Researcher: What are the target and the starting binder?

Modeller: The target is a winged helix-turn-helix domain-containing protein from the TACK group, and the binder is a nanobody. Both are numbered sequentially along the chains shown.

Target: MPRRKTESEKRAERQMTLMQRANLVCDTVRKYGRIRIEKLARVTGLSPYQIVVAWRAVEDDIQDIGFTEDGWFFVLSKYRKQAMEEAEKAEKLKEVEE

Starting nanobody: QVQLVESGGGLVQAGGSLRLSCAASGITIFIYDMAWYRQDPGKQRALVARINVEGSTDYDDSVKGRFTISRDNAKNTVHLQMNSLKPEDTAVYYCNAWSLISKKDYWGQGTQVTVSS

Predicted structure:
Amino acid sequence: MPRRKTESEKRAERQMTLMQRANLVCDTVRKYGRIRIEKLARVTGLSPYQIVVAWRAVEDDIQDIGFTEDGWFFVLSKYRKQAMEEAEKAEKLKEVEE
Amino acid sequence: QVQLVESGGGLVQAGGSLRLSCAASGITIFIYDMAWYRQDPGKQRALVARINVEGSTDYDDSVKGRFTISRDNAKNTVHLQMNSLKPEDTAVYYCNAWSLISKKDYWGQGTQVTVSS
């Protein structure tokens, strides 16, 4: 039988999972450029609550992603070019280090 | 433009049933906690029932077992099934949408429910 988790371990798992979900949400939005929240839920496997809570946890720190009340997440146009340049730079650094 | 439009209110005898509907536009209810509130003359709106984005429900004690809130995300609608109605259920009922993301409330115009003896 699996070991019963303590309250401290349960708390730590929730914190890690929340930030992992937030990263997944943001990475997925950046991959698609814009995405319906219903599709975001399908492709990530996250529930609507999990998406909303994860987004709330990071929204003040995330500058390149917007949300509309009718259900769109999207990369803000003023940061879209910067995001593409950063992805290209990261790809070049990965090639050098390999 | 966000709109919540209630329907299904009316006059019904005590012991009867009504089904209220709330049609939303300008938002996707998929990410909203939805609720029904009631308002009596001269009072603030009071929570009757709510249903969160995952389908969990909460009810005022006075309506437990008689009222059922439900959501249909595909049709962008919320319903309140009102059974075993009592005269004290007489009020204007409002649909409410609350975004966990924007922390904004949206309200419908209300629908009158009148329960006669």
């Amino acid at each position: 039988m699996p070991r019963r988790k303590t309250e401290s371990e349960k708390r730590a798992e929730r914190q890690m999972t929340l930030m992992q979900r937030a990263n997944l949400v943001c990475d997925t939005v950046r991959k698609y450029g814009r995405i319906r929240i219903e599709k975001l839920a399908r492709v990530t496997g996250l529930s609507p609550y999990q998406i909303v809570v994860a987004w709330r946890a990071v929204e003040d720190d995330i500058q390149d992603i917007g949300f509309t009340e009718d259900g769109w997440f999207f990369v803000l146009s003023k940061y879209r070019k910067q995001a593409m340049e950063e992805a290209e730079k990261a790809e070049k650094l990965k090639e050098v280090e390999e | 433009q966000v709109q919540l439009v209630e329907s299904g209110g009316g006059l019904v005898q005590a012991g009867g049933s009504l089904r209220l509907s709330c049609a939303a536009s300008g938002i996707t209810i998929f990410i909203y906690d939805m609720a029904w509130y009631r308002q009596d003359p001269g009072k603030q709106r009071a929570l009757v029932a709510r249903i969160n984005v995952e389908g969990s429900t909460d009810y005022d004690d006075s309506v437990k077992g008689r009222f059922t809130i439900s959501r249909d995300n595909a049709k962008n609608t919320v319903h309140l099934q009102m059974n075993s109605l009592k005269p004290e259920d007489t009020a204007v009922y409002y649909c409410n949408a609350w975004s966990l993301i924007s922390k904004k409330d949206y309200w419908g115009q209300g629908t009158q429910v009148t329960v006669s003896s």

The structures and the binding outcomes discussed here are all computed, the outcomes being estimates drawn from predicted interfaces; none of it has been measured.

Researcher: The first design is Y32E, in CDR1, the first of the nanobody's three binding loops. What does Y32 do before the swap?

Modeller: The binder's Y32 lies against the target's E69 and hydrogen-bonds to it. Replacing it with glutamate is predicted to be damaging: the design ranks lower, and the starting sequence stays the baseline. The model no longer places the binder firmly enough to read new contacts. A likely reason is charge, since the swap sets one acid facing another.

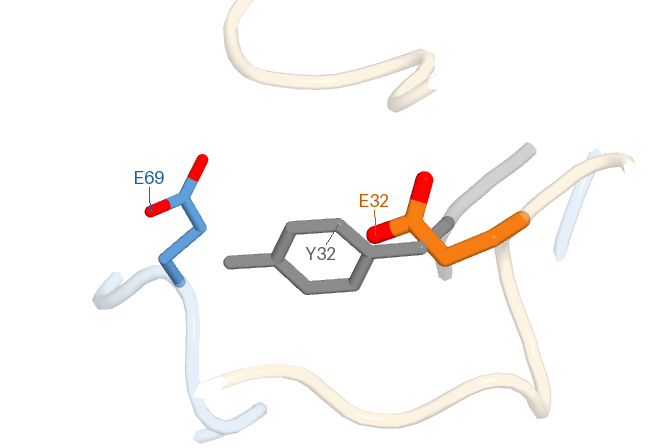
Y32E beside the target's E69, with the old side chain in gray, the new one in orange and the target in blue. The close-ups each come from a single predicted structure, whose polar contacts are dashed; only those that persist from model to model count as bonds in the text.

Researcher: Next come two swaps together, G26N in CDR1 and S102M in CDR3, the third loop. What do those residues touch?

Modeller: G26 only grazes the target's E69 and D70, while S102 hydrogen-bonds to E69. The pair is predicted to be advantageous. It ranks higher and becomes the baseline, so N26 and M102 carry forward. N26 still only grazes the same two acids. M102 gives up the hydrogen bond and lies against the target's V52, a greasy contact that suits its side chain. Nearby, the binder's Y106 gains a hydrogen bond to E69 as S99 loses one. The two swaps were not separated, so neither can claim the gain.

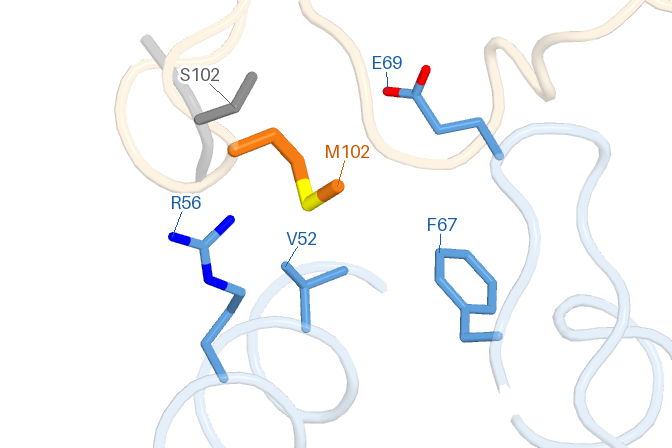
S102M near the target's V52, R56, F67 and E69, with the old binder laid onto the new pose.

Researcher: The next design changes two neighbours in CDR1, F30H and I31Y. What is at stake there?

Modeller: A good deal of greasy contact. The binder's F30 sits among the target's I37, E38, A41 and P48, and I31 rests on V52 and F67. The double swap is predicted to be strongly damaging and ranks far lower, so the baseline is unchanged. No reliable new contacts can be read. Histidine is more polar than phenylalanine, and tyrosine is bulkier than isoleucine, so either could disturb this patch; the pair alone can't say which does.

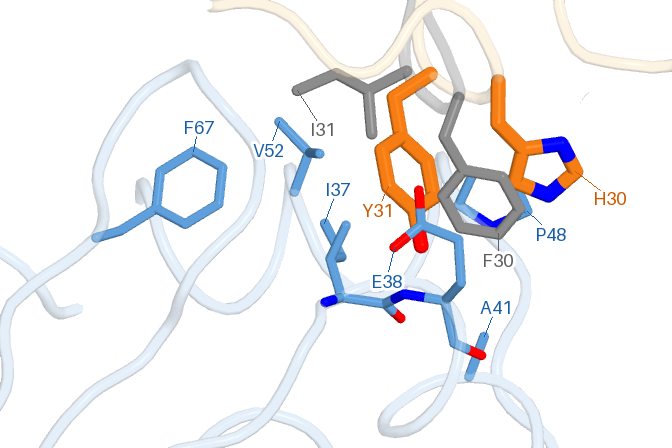
F30H and I31Y, laid onto the earlier pose, near the target's I37, E38, A41, P48, V52 and F67.

Researcher: Now CDR3 again, with I101Y. What does the isoleucine hold?

Modeller: The binder's I101 lies against the target's Y49, V52 and V53. Swapping in tyrosine is predicted to be advantageous; the design ranks higher, and Y101 joins the baseline. It keeps Y49 and V53, loses V52, and its backbone hydrogen-bonds to R56. The binder's own V53, in CDR2, also reaches the target's P48. The larger aromatic ring probably offers more surface to this mostly greasy area.

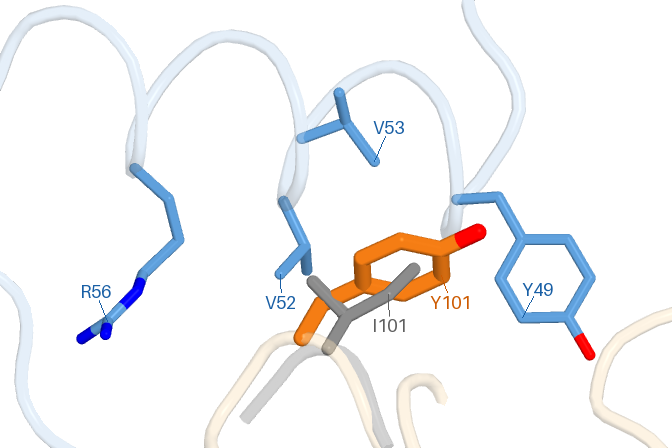
I101Y near the target's Y49, V52, V53 and R56.

Researcher: What if that same position becomes acidic, Y101D? There is an arginine close by.

Modeller: Y101 covers the target's Y49 and V53, with its backbone bonded to R56. Despite that arginine, aspartate is predicted to be strongly damaging. It ranks far lower, the baseline keeps Y101, and the binder has no dependable placement. Aspartate is small and charged, so it likely can't replace the ring's greasy surface.

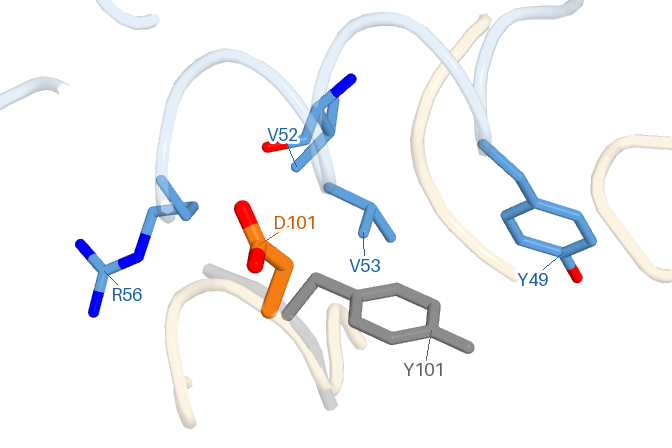
Y101D, laid onto the earlier pose, near the target's Y49, V52, V53 and R56.

Researcher: M102S puts the original serine back beside the new tyrosine. What does the methionine touch by now?

Modeller: M102 lies against the target's V52 and E69. Returning to serine is predicted to be strongly advantageous: the design ranks far higher and becomes the baseline, with S102 next to Y101. S102 hydrogen-bonds to E69 again, and Y101 now covers V52 and R56 while leaving Y49. There are losses too, including a hydrogen bond from the binder's D33 to Y49. A small polar serine suits the acid and may leave its neighbour more room. Since S102M arrived earlier in a pair that ranked higher, the value of this position seems to depend on what surrounds it.

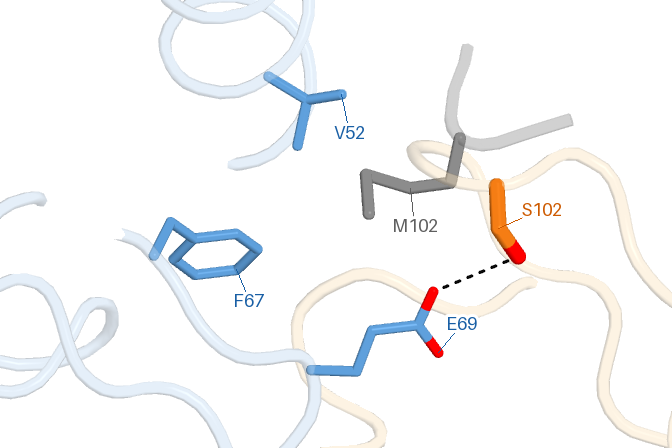
M102S near the target's V52, F67 and E69.

Researcher: Back to CDR1 for I29L, a subtle change of shape. Does I29 meet the target?

Modeller: It has no steady contact with it, and neither does the leucine. Even so, the swap is predicted to be damaging and ranks lower, so I29 stays in the baseline. The contacts don't explain this result.

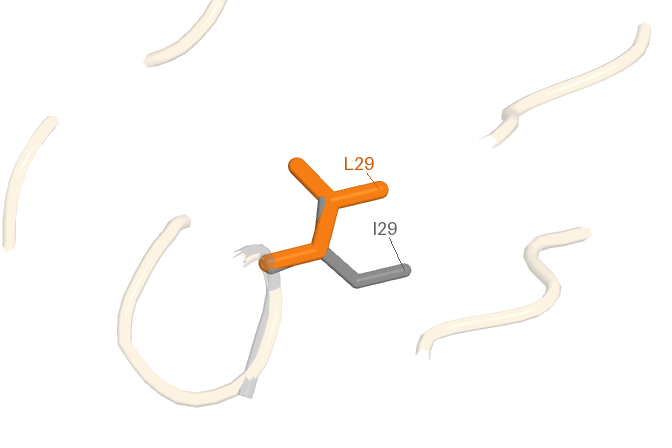
I29L in CDR1, with no target residue close enough to be drawn.

Researcher: The next design takes two CDR3 residues at once, Y101Q and S102V. What does the baseline have there?

Modeller: Y101 is now the busiest residue in the interface. It lies against the target's V52, W55, R56, E59, F67 and E69, hydrogen-bonds to E59, and bonds to R56 through its backbone. S102 hydrogen-bonds to E69. The double swap is predicted to be strongly damaging, ranking far lower, and the baseline stands. The predicted complex is too uncertain to give new contacts. Glutamine lacks an aromatic ring and valine can't hydrogen-bond through its side chain, so both losses are plausible causes, but they aren't separated.

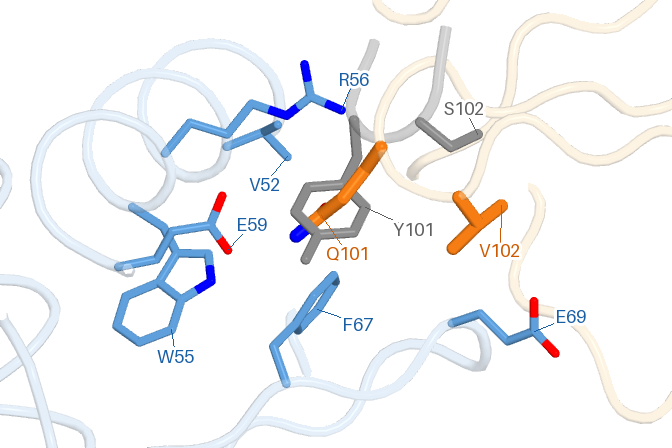
Y101Q and S102V near the target's V52, W55, R56, E59, F67 and E69.

Researcher: F30I keeps position 30 greasy but drops the ring. Is that enough?

Modeller: F30 fills the space between the target's I37, E38, A41 and P48. Isoleucine is predicted to be damaging here: it ranks lower, though not drastically, and F30 remains in the baseline. I30 still reaches I37, E38 and P48 but not A41, and the neighbouring T28 loses its hydrogen bond to E38. The smaller side chain probably fills the site less completely.

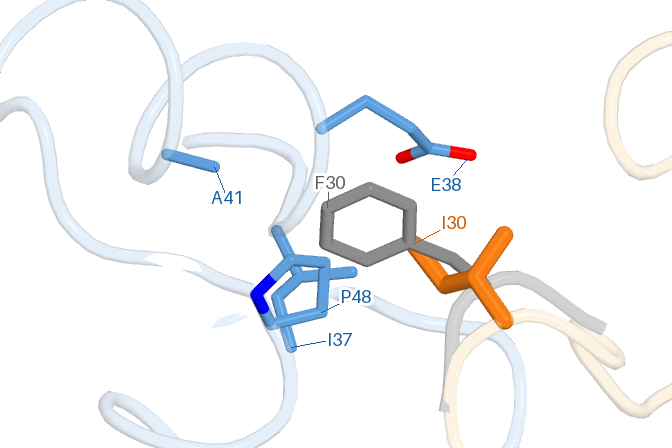
F30I near the target's I37, E38, A41 and P48.

Researcher: Then V53Y in CDR2 together with Y101K in CDR3. Could lysine pair with the acids near position 101?

Modeller: The binder's V53 rests on the target's P48, while Y101 spans V52, W55, R56, E59, F67 and E69 with its two hydrogen bonds. The acids E59 and E69 might seem to invite a lysine, yet the pair is predicted to be strongly damaging and ranks far lower. The baseline holds, and no trustworthy contacts replace the old ones. Lysine brings no ring and puts a positive charge near R56, which may outweigh any attraction to the acids. V53Y could also contribute.

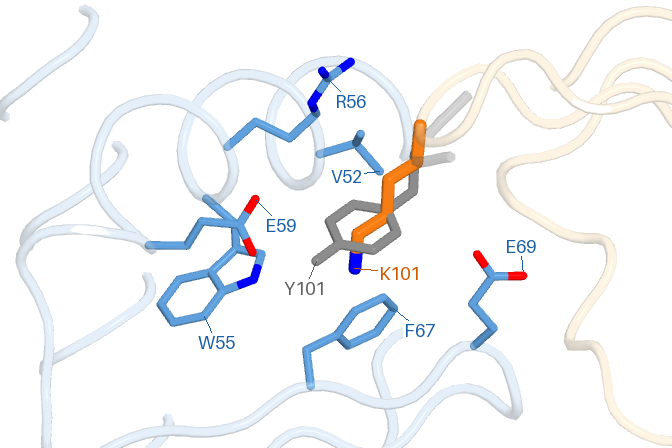
Y101K, laid onto the earlier pose, near the target's V52, W55, R56, E59, F67 and E69.

Researcher: What about a charge at the neighbouring greasy position, I31D?

Modeller: I31 lies against the target's V52 and F67, both greasy. Aspartate is predicted to be strongly damaging; the design ranks far lower and I31 stays in the baseline. The interface can't be modelled with confidence after the swap. A charged side chain is a poor match for that surface, which is the likely reason.

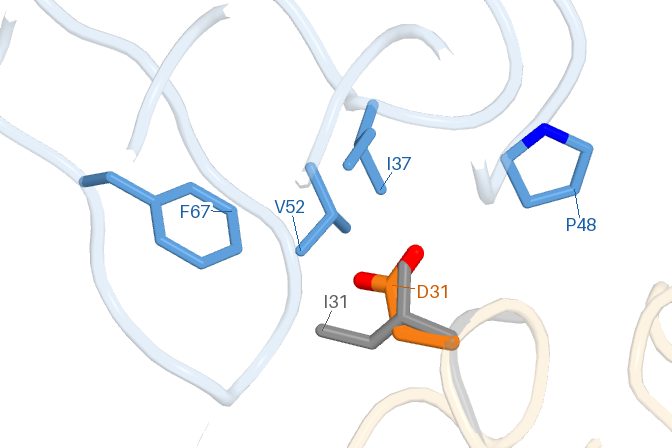
I31D, laid onto the earlier pose, near the target's I37, P48, V52 and F67.

Researcher: F30L tries the other branched greasy side chain at position 30. Does it fare differently from isoleucine?

Modeller: The starting contacts are the same: I37, E38, A41 and P48 around F30. Leucine also ranks lower and is predicted to be damaging, so the baseline doesn't move. L30 keeps only E38, and T28 again loses its hydrogen bond to that residue. As with isoleucine, the missing aromatic bulk is a reasonable explanation.

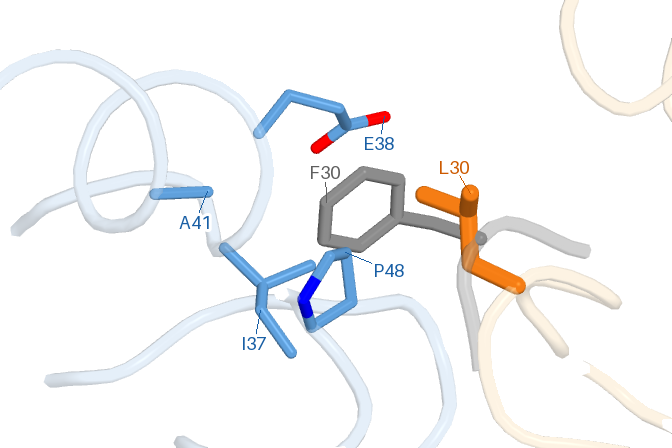
F30L near the target's I37, E38, A41 and P48.

Researcher: F30H appeared earlier alongside I31Y. What happens when it is made alone?

Modeller: F30 still occupies its pocket of I37, E38, A41 and P48. On its own, histidine is predicted to be strongly damaging and ranks far lower; F30 stays. No settled contacts can be described. Histidine does have a ring, but a smaller and more polar one, which probably suits this greasy site poorly. This also shows that F30H is harmful without I31Y, though it doesn't clear I31Y.

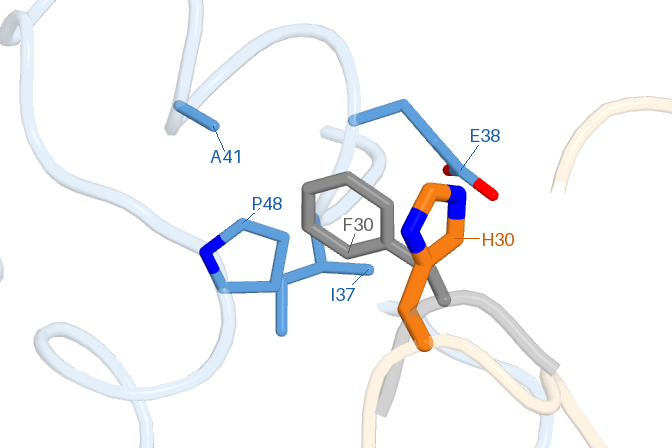
F30H near the target's I37, E38, A41 and P48.

Researcher: Now Y101L with S102F, which moves the aromatic ring one position along CDR3. Can the loop accept that?

Modeller: In the baseline, Y101 makes its broad contact and bonds to E59 and R56, and S102 bonds to E69. Moving the ring is predicted to be strongly damaging: the design ranks far lower, and the baseline is kept. Here the new contacts are readable. L101 retains W55, R56 and F67 but loses V52, E59, E69 and both hydrogen bonds, while F102 lies against F67 and E69. Greasy contact evidently doesn't make up for what is lost, though the pair can't divide the blame.

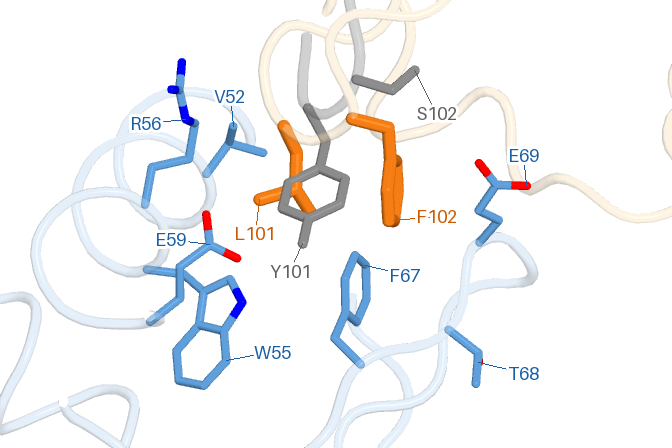
Y101L and S102F near the target's V52, W55, R56, E59, F67, T68 and E69.

Researcher: F30S and Y101A shrink two large side chains together. What would they give up?

Modeller: F30's contacts with I37, E38, A41 and P48, and Y101's broad reach with its bonds to E59 and R56. The combination is predicted to be strongly damaging, ranks far lower, and leaves the baseline alone. The modelled binder has no clear position. Two small side chains probably leave both sites underfilled, but their shares are unknown.

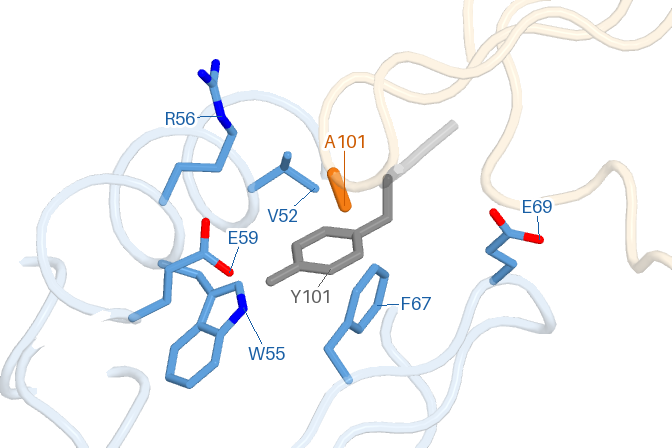
Y101A near the target's V52, W55, R56, E59, F67 and E69.

Researcher: The next design pairs N26D with Y32V, both in CDR1. Isn't an acid at position 26 close to the target's own acids?

Modeller: It is: N26 grazes E69 and D70. Y32 hydrogen-bonds to E69. Yet the pair is predicted to be advantageous, ranks higher and becomes the baseline with D26 and V32. D26 still only grazes those acids, and V32 has no steady contact. Elsewhere, the binder's I27 now touches E69, L100 reaches V52, and Y106 hydrogen-bonds to E69. Those gains may offset the lost tyrosine bond, but the contacts don't show which swap helps or why an acid is accepted at 26.

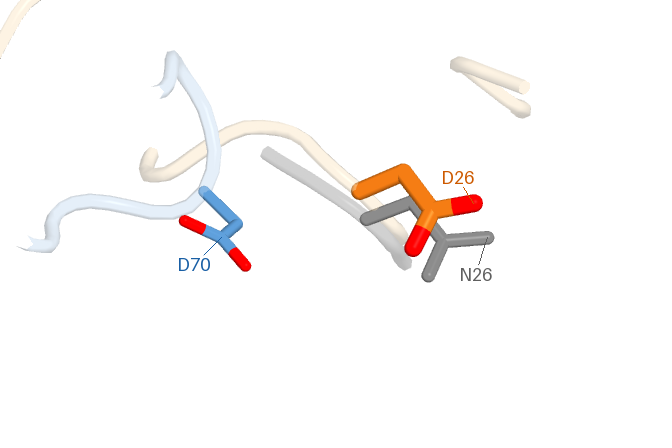
N26D near the target's D70.

Researcher: Finally I31V, which trims a little from a greasy side chain. Is it a safe change?

Modeller: I31 touches V52 and F67. Valine is predicted to be damaging and ranks lower, so I31 stays. V31 keeps V52 but loses F67, and L100 loses its contact with V52. The shorter side chain probably leaves part of the greasy surface uncovered.

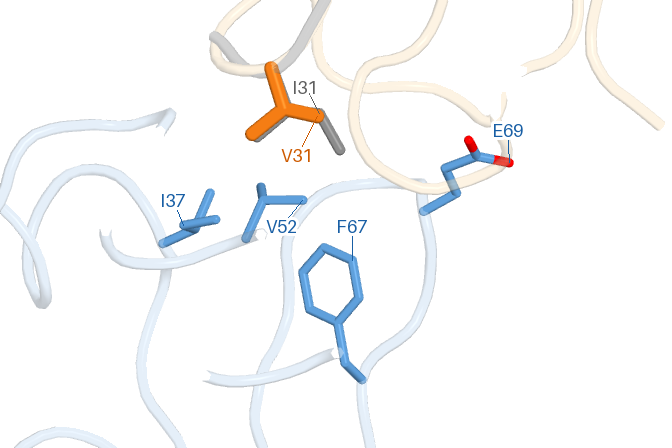
I31V near the target's I37, V52, F67 and E69.

Researcher: Which design is the overall best, then?

Modeller: The one carrying D26, V32 and Y101, with serine at 102 as at the start. It is predicted to rank far higher than the starting nanobody.

Best design: QVQLVESGGGLVQAGGSLRLSCAASDITIFIVDMAWYRQDPGKQRALVARINVEGSTDYDDSVKGRFTISRDNAKNTVHLQMNSLKPEDTAVYYCNAWSLYSKKDYWGQGTQVTVSS

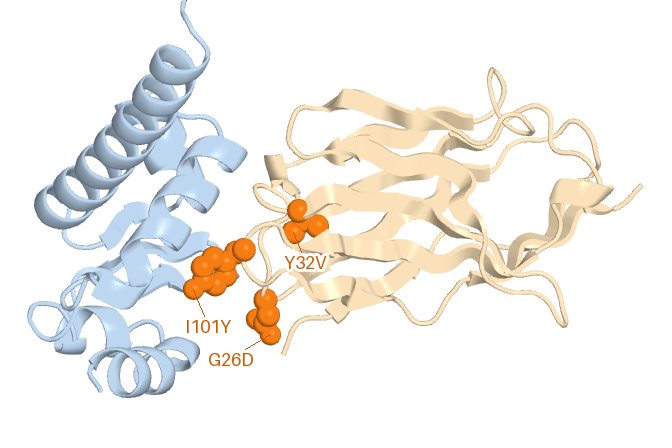
The whole final complex, with the target in pale blue, the binder in pale orange and the side chains that differ from the start as orange spheres.

Researcher: What does this target want from a binder?

Modeller: The predictions favor a large greasy aromatic at 30, set among the target's I37, E38, A41 and P48. Phenylalanine outranks isoleucine, leucine and histidine there. At 31 they favor isoleucine against V52 and F67: valine ranks lower, and aspartate far lower.

At 101 they favor tyrosine, which combines greasy contact around V52, W55 and F67 with a hydrogen bond to E59. Aspartate alone is strongly damaging. Glutamine, lysine, leucine and alanine also fail, but each came with another swap, so their individual costs are uncertain.

Near E69, the predictions favor small or polar partners that can hydrogen-bond, such as S99, S102 and Y106. Serine at 102 is clearly preferred beside Y101, although methionine was accepted in an earlier setting. An acid at 32 is best avoided, while valine there is acceptable at least alongside D26.

Two cautions remain. I29L ranks lower without touching the target, so a residue outside the contacts isn't automatically free to change. And a nearby opposite charge is no guarantee: D101 fails despite R56, which suggests that covering the greasy surface matters more at that position.